Biochemist: The target is a glutaredoxin family protein from Flavobacteriales, possibly a single domain of it: MKPLIEKLLLEDATIHKVKYDKEWFYNLDDIAFYLKEDLSEVDFIHLPMLIFDEEEIVKCSTFEEIQRGRKEAK

The starting binder is a 124-residue nanobody: EVQLVESGGGLVQPGGSLRLSCAASGFTLSYYIMSWVRQAPGKGLEWIGRIINSHNPRYNPSLESLVTISRDNSKNTLYLQMNSLRAEDTATYYCAREDPILQGDGVHTYMDVWGQGTTVTVSS

Here is the predicted structure of the unmutated complex.
Amino acid sequence: MKPLIEKLLLEDATIHKVKYDKEWFYNLDDIAFYLKEDLSEVDFIHLPMLIFDEEEIVKCSTFEEIQRGRKEAK
Amino acid sequence: EVQLVESGGGLVQPGGSLRLSCAASGFTLSYYIMSWVRQAPGKGLEWIGRIINSHNPRYNPSLESLVTISRDNSKNTLYLQMNSLRAEDTATYYCAREDPILQGDGVHTYMDVWGQGTTVTVSS
């Protein structure tokens, strides 16, 4: 399982993210691509993000929930 | 048709506990940020808390020790557990769906779907 560090996700411009309620939410498709992992067990919500200057509603989750879902998939 | 229906309200003694339910239809509850809000007689709306994902509830700090928000995705139902109830907790309790709006690099919400409410009366 590839180690995941939230600071690196925040610094990576290819990983789309938004701040809500004092937490960062990351685009799950971007995280799945970054990790090359199936994130189907990650609990998610839908939030809007700007992707190539277009507002899109995407599946996203917090760092903690991503890590939880990765462990449960194993 | 999108709908929220609260239930479980009623008369409860001071110090008692009560669990309210909010059944959602017409949408998948787990895809949305959901909130509980209450309104005491003659007062304004008071936000109780919200659930963002299954493991990420947020509460009004003044109520945090008294309430727990949870959901059951298989029943498309949101719950509010209330403990140690006092007369000041007498109110109509509403669940609401939050609609997220992008503002800069952040998200803000407003409540776009409300239930009809369920009334809780705390009285000896």

How does it sit on the target?

Structural biologist: Every structure and binding verdict here comes from prediction, not measurement. Numbering is sequential along each chain, without an antibody scheme.

In CDR1, Y31 rests on target F44 and H46, and I33 on target Y20 and I45. In CDR2, I52 meets target Y20, F25 and I45, while polar neighbours reach the target's D21, E23, D43, E65 and R68. Framework R71 also pairs with target D43. CDR3 covers the target's strand from L47 to L50 and hydrogen-bonds to its K19 backbone.

Biochemist: Call the best design at each step the parent. Give me a call on R50L in CDR2: keep, cut, or indifferent?

Structural biologist: Keep; predicted binding improves, so this becomes the parent. Arginine lies against target Y20, hydrogen-bonds to it and forms a salt bridge with target D21. Leucine only grazes Y20, and hydrogen bonds shift elsewhere in CDR2. These contacts don't explain the gain.

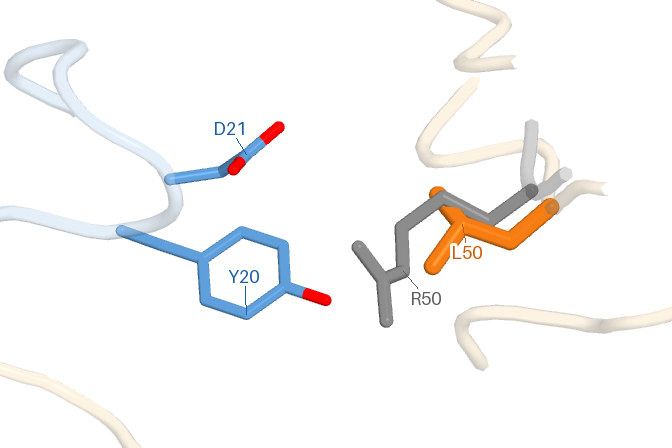
R50L beside target Y20 and D21, with the old side chain gray, the new one orange and target residues blue. Only one of the repeated predictions is pictured each time, with dashes for its possible hydrogen bonds; the text counts only contacts that most of the models share.

Biochemist: Does N56P+L102A, spanning CDR2 and CDR3, weaken the interaction?

Structural biologist: Yes, the predicted interaction weakens sharply, and the variant cannot be placed reliably. In the parent, N56 merely brushes target E23, F25 and T62, while L102 nestles against target P48, M49, L50 and E55. Alanine probably gives up that packing, and proline may distort CDR2. Either could be responsible.

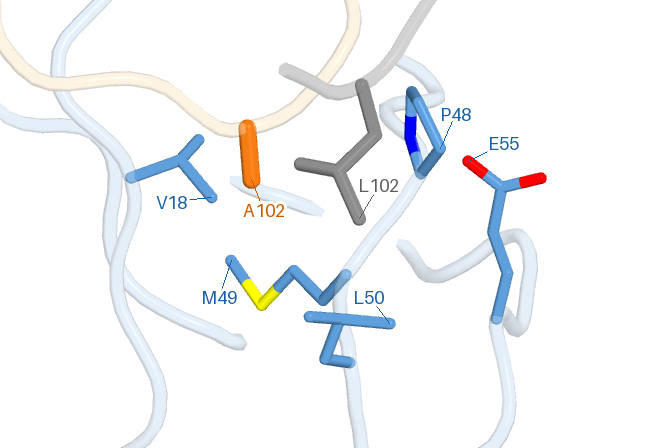
L102A with target V18, P48, M49, L50 and E55.

Biochemist: Compare the CDR1 variant Y31N+I33E with the parent: which binds more tightly?

Structural biologist: The parent, by a wide predicted margin. No dependable pose emerges for the variant. Asparagine lacks the ring that covers target F44 and H46, and glutamate brings a charge to where isoleucine meets target Y20 and I45. Both plausibly spoil hydrophobic packing, but their effects can't be separated.

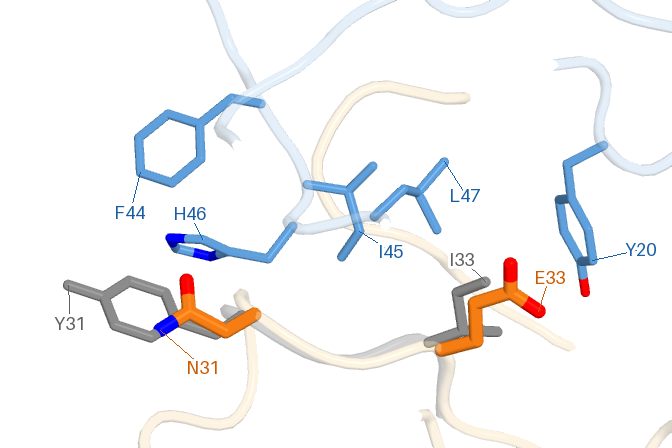
Y31N+I33E laid onto the parent's pose, with target Y20, F44, I45 and H46.

Biochemist: Does the V107D variant, in CDR3, retain less affinity than the parent?

Structural biologist: Yes, it is predicted to retain far less, and its placement is uncertain. Valine fits among target V18, Y20 and P48 while its backbone bonds to that of target K19. Burying a carboxylate in this largely nonpolar spot would probably strip away its water with little compensation.

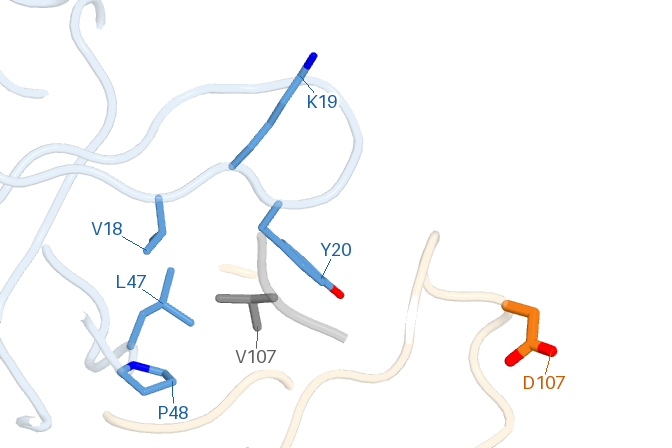
V107D laid onto the parent's pose, with target V18, K19, Y20 and P48.

Biochemist: True or false: D105V, also in CDR3, makes a weaker binder.

Structural biologist: True, it is modelled as much weaker, with no trustworthy pose. D105 bonds backbone to backbone with target K19, which valine could do in principle. Its branched side chain may favor another loop shape, but the contact alone doesn't account for the loss.

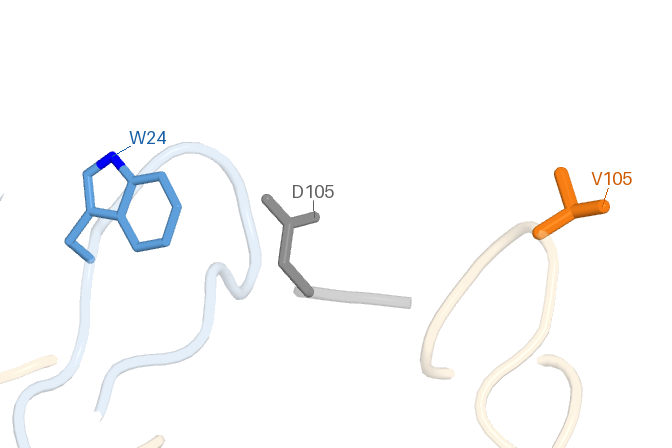
D105V laid onto the parent's pose, with target W24.

Biochemist: How does L50Y+S54G, in CDR2, compare with the parent in affinity?

Structural biologist: It falls short in the prediction. Tyrosine leans on target Y20 and D21 and hydrogen-bonds to D21, but binder positions 53 and 54 lose their hydrogen bonds to target D43. Crowding at 50 or a looser loop at 54 could outweigh the new contacts.

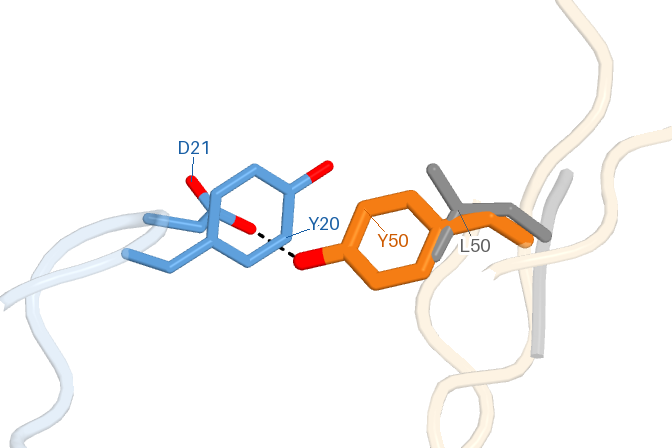
L50Y with target Y20 and D21.

Biochemist: Keep, cut, or indifferent on S54M+N56H in the same loop?

Structural biologist: Cut; predicted binding worsens. Methionine preserves the backbone hydrogen bond to target D43 but adds no packing, and histidine only skims target E23 and T62. Binder N53 also loses its bond to the D43 backbone, so the added bulk seems to buy nothing.

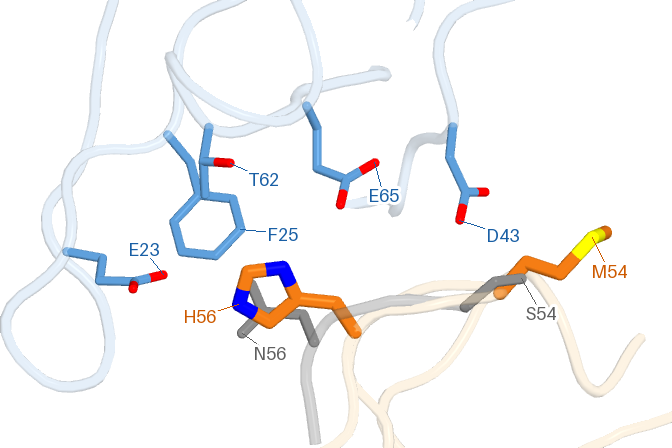
S54M+N56H with target E23, F25, D43, T62 and E65.

Biochemist: Does N53L+S54P, in CDR2, weaken the interaction?

Structural biologist: No, the modelled interaction tightens, and this is the new parent. Both positions give up hydrogen bonding to target D43 but rest against it, and leucine also reaches target F44 and E65. Binder Y31 gains a backbone bond to target H46, and binder H55 bonds to target E65 and R68. Broader packing or a stiffer loop may help, though neither replacement is isolated.

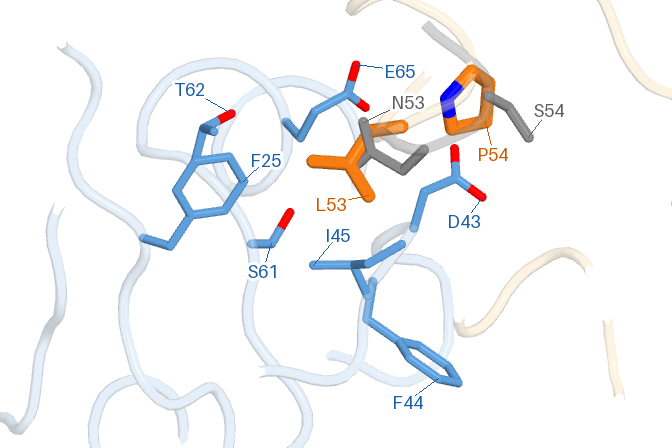
N53L+S54P with target residues including D43, F44 and E65.

Biochemist: Which binds more tightly, the CDR2 variant P57I or the parent?

Structural biologist: The variant is predicted to, and it carries forward. Neither residue has a lasting target contact, and binder H55 actually loses its packing against target E65. Removing proline may let the backbone settle more comfortably, but the contacts offer no explanation.

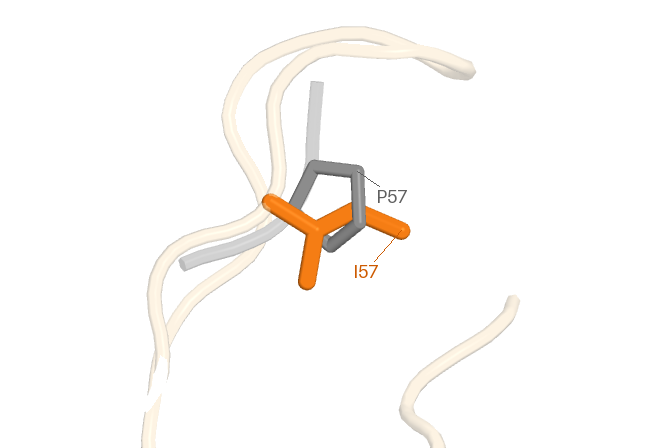
P57I, with no target residue near enough to draw.

Biochemist: Does R58G, next along CDR2, retain less affinity than the parent?

Structural biologist: Yes, its computed affinity is lower. Arginine forms salt bridges with target D21 and E23, whereas glycine makes no consistent contact. Binder T109 gains a hydrogen bond to target Y20, apparently too little to make up for leaving that acidic patch unpaired.

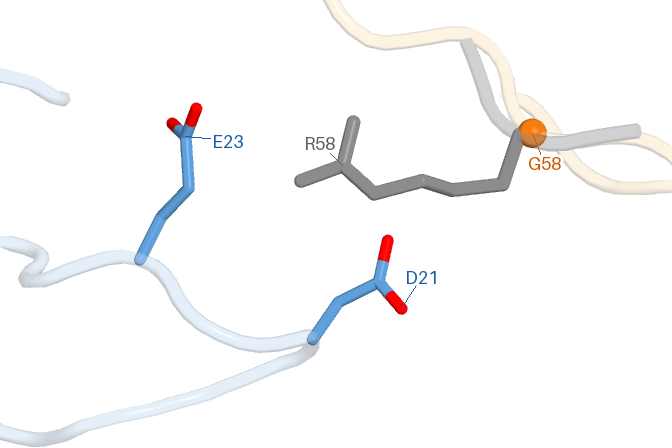
R58G with target D21 and E23.

Biochemist: True or false: P54G, in CDR2, makes a weaker binder.

Structural biologist: False; predicted binding barely shifts, so the parent stays. Proline's packing against target D43 gives way to a backbone hydrogen bond, and binder R71 gains a salt bridge to D43. Glycine's flexibility may offset those gains.

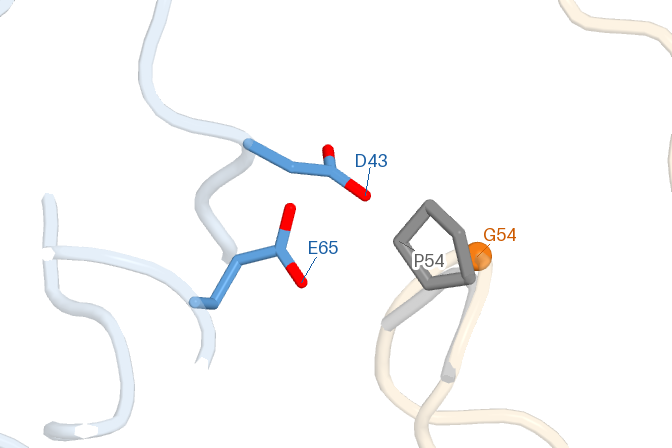
P54G with target D43 and E65.

Biochemist: I would like to know how P54S+G106E, across CDR2 and CDR3, compares with the parent.

Structural biologist: It outperforms the parent in predicted affinity and takes its place. Serine's backbone bonds to target D43, and binder R71 pairs with D43 again. Glutamate, like the glycine it replaces, hardly meets target K19. P54G makes the same D43 contacts without benefit, so serine's lower flexibility or glutamate's charge near the lysine may matter. Neither can take sole credit.

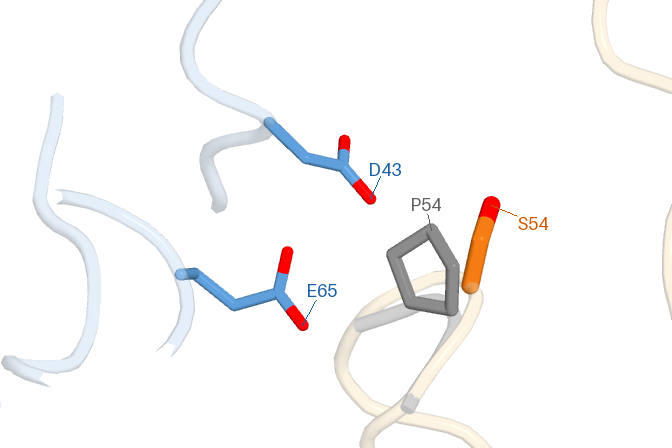
P54S with target D43 and E65.

Biochemist: What is your call on Y32W in CDR1: keep, cut, or indifferent?

Structural biologist: Indifferent; computed binding is flat, and tyrosine stays. Either ring makes only glancing contact with target I45, so the larger one seems to find no extra surface to cover.

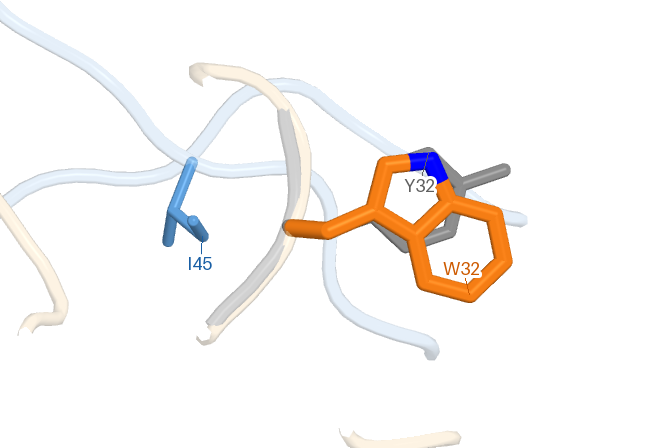
Y32W with target I45.

Biochemist: Does Y31Q+R58E, across CDR1 and CDR2, weaken the interaction?

Structural biologist: Yes, the prediction is far weaker. Glutamine keeps tyrosine's contacts with target F44 and H46, including the backbone bond, and adds a hydrogen bond to H46. Glutamate abandons the salt bridges to target D21 and E23 and puts a negative charge near D21. Repulsion is a likely contributor, though losing the aromatic ring may also cost something.

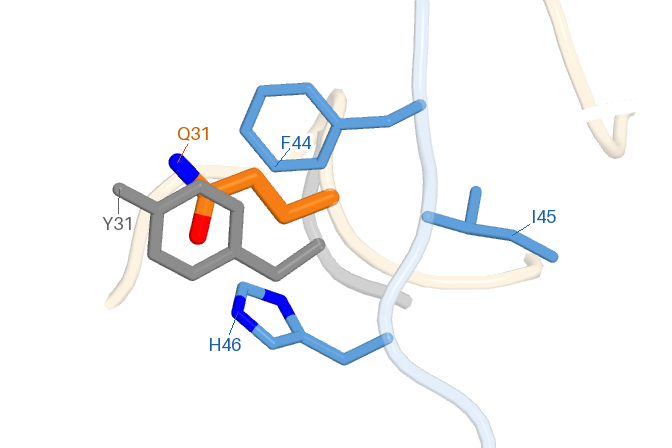
Y31Q with target F44, I45 and H46.

Biochemist: Compare L53T+E106Y, in CDR2 and CDR3, with the parent: which binds more tightly?

Structural biologist: The parent is expected to. Threonine still touches target D43 and F44, but trades packing against target E65 for a hydrogen bond. Tyrosine settles against target K19. Less nonpolar surface at 53, or the missing negative charge at 106, could explain the decline.

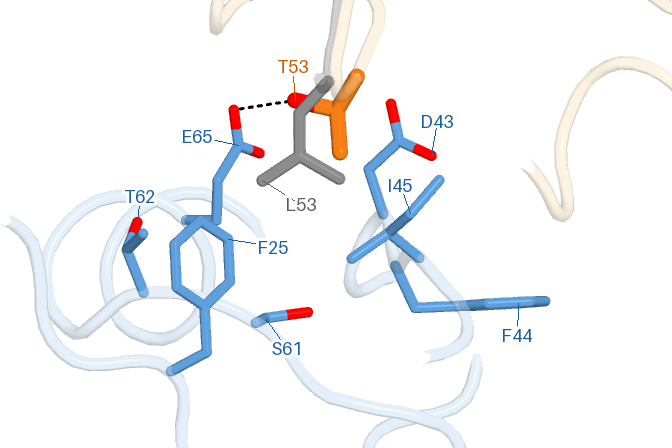
L53T with target residues including D43, F44 and E65.

Biochemist: Does L53S alone retain less affinity than the parent?

Structural biologist: Yes, it retains less in the model. Serine hydrogen-bonds to target D43 but no longer reaches target F44 or E65. The bonds from binder Y31 to target H46 and binder N56 to target E23 also disappear. A small polar group seems a poor substitute for leucine's packing.

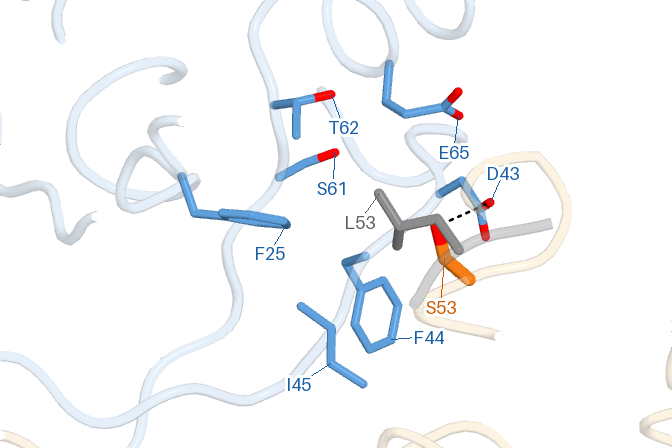
L53S with target residues including D43, F44 and E65.

Biochemist: True or false: L50Y+P100M, in CDR2 and CDR3, makes a weaker binder.

Structural biologist: True, predicted binding drops steeply. Tyrosine again engages target Y20 and D21, and methionine adds target H46 to proline's contacts with L47 and P48. However, binder I33 leaves target I45, and binder R58 loses its bridge to target E23. The larger residues may shift the fit, or CDR3 may need proline's rigidity.

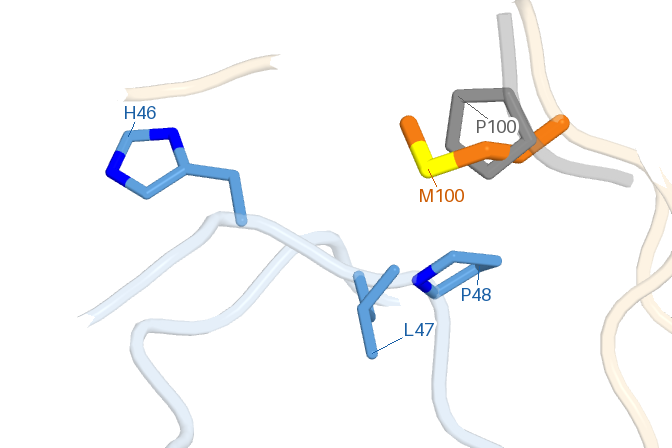
P100M with target H46, L47 and P48.

Biochemist: How does the CDR2 variant L53W compare with the parent in affinity?

Structural biologist: It is predicted to fall short. Tryptophan keeps leucine's partners and adds target F25, I45, S61 and T62. Yet binder S54 and R71 lose their links to target D43, and binder N56 its bond to target E23. The big ring probably displaces its neighbours.

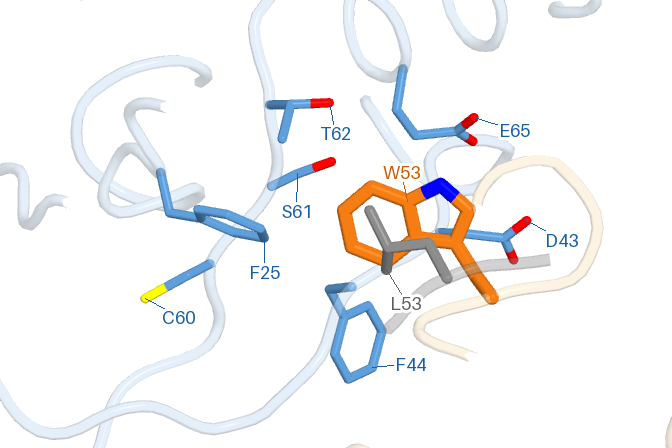
L53W with target residues including F25, D43, F44, S61, T62 and E65.

Biochemist: Give me a call on R58A in CDR2: keep, cut, or indifferent?

Structural biologist: Cut; modelled binding worsens. Alanine scarcely reaches target D21, and the salt bridges to D21 and E23 are gone. Since alanine and glycine both fall short, the missing long, positive side chain is a likelier cause than backbone flexibility.

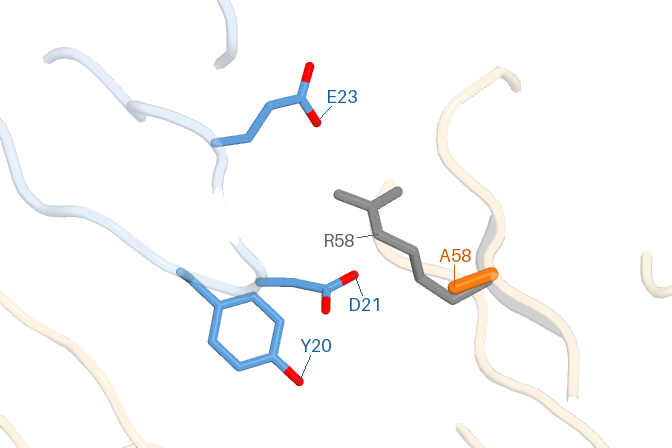
R58A with target Y20, D21 and E23.

Biochemist: Which design ranks best overall?

Structural biologist: The one carrying R50L+N53L+P57I+G106E, with serine back at 54. It has a confident modelled interface and is predicted to bind far better than the start. Its sequence is: EVQLVESGGGLVQPGGSLRLSCAASGFTLSYYIMSWVRQAPGKGLEWIGLIILSHNIRYNPSLESLVTISRDNSKNTLYLQMNSLRAEDTATYYCAREDPILQGDEVHTYMDVWGQGTTVTVSS

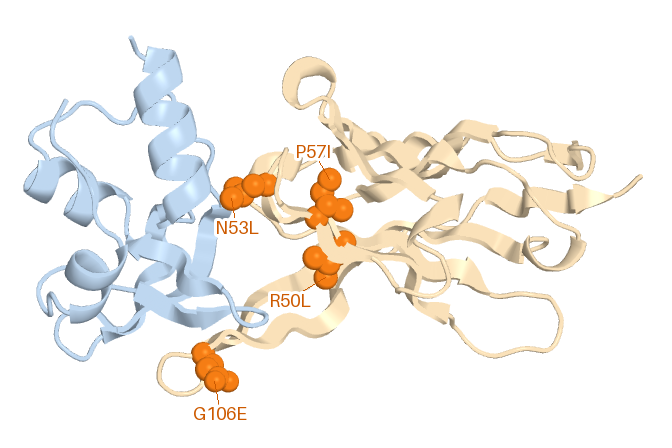
The whole final complex, with the target pale blue, the binder pale orange and side chains that differ from the start as orange spheres.

Biochemist: What does this target want from a binder?

Structural biologist: The predictions favor nonpolar packing across the target's strands. Binder Y31, I33 and I52 cover the region around target Y20 and F44 to H46, while binder P100, L102 and V107 surround target P48. Only V107 among these is varied alone, so the case for the others is less direct. Binder D105 and V107 also hold the backbone of target K19, and aspartate is strongly preferred to valine at 105.

At the acidic patches, the predictions favor arginine at binder 58 for target D21 and E23, and a medium-sized hydrophobic residue at 53 that leaves binder S54 and R71 room to reach target D43. They also prefer leucine to arginine at 50 and isoleucine to proline at 57, for unclear reasons, and support glutamate at 106 together with serine at 54.

They argue against putting carboxylates into the hydrophobic contacts, removing or reversing the charge at 58, and adding bulk that gains local contacts at its neighbours' expense.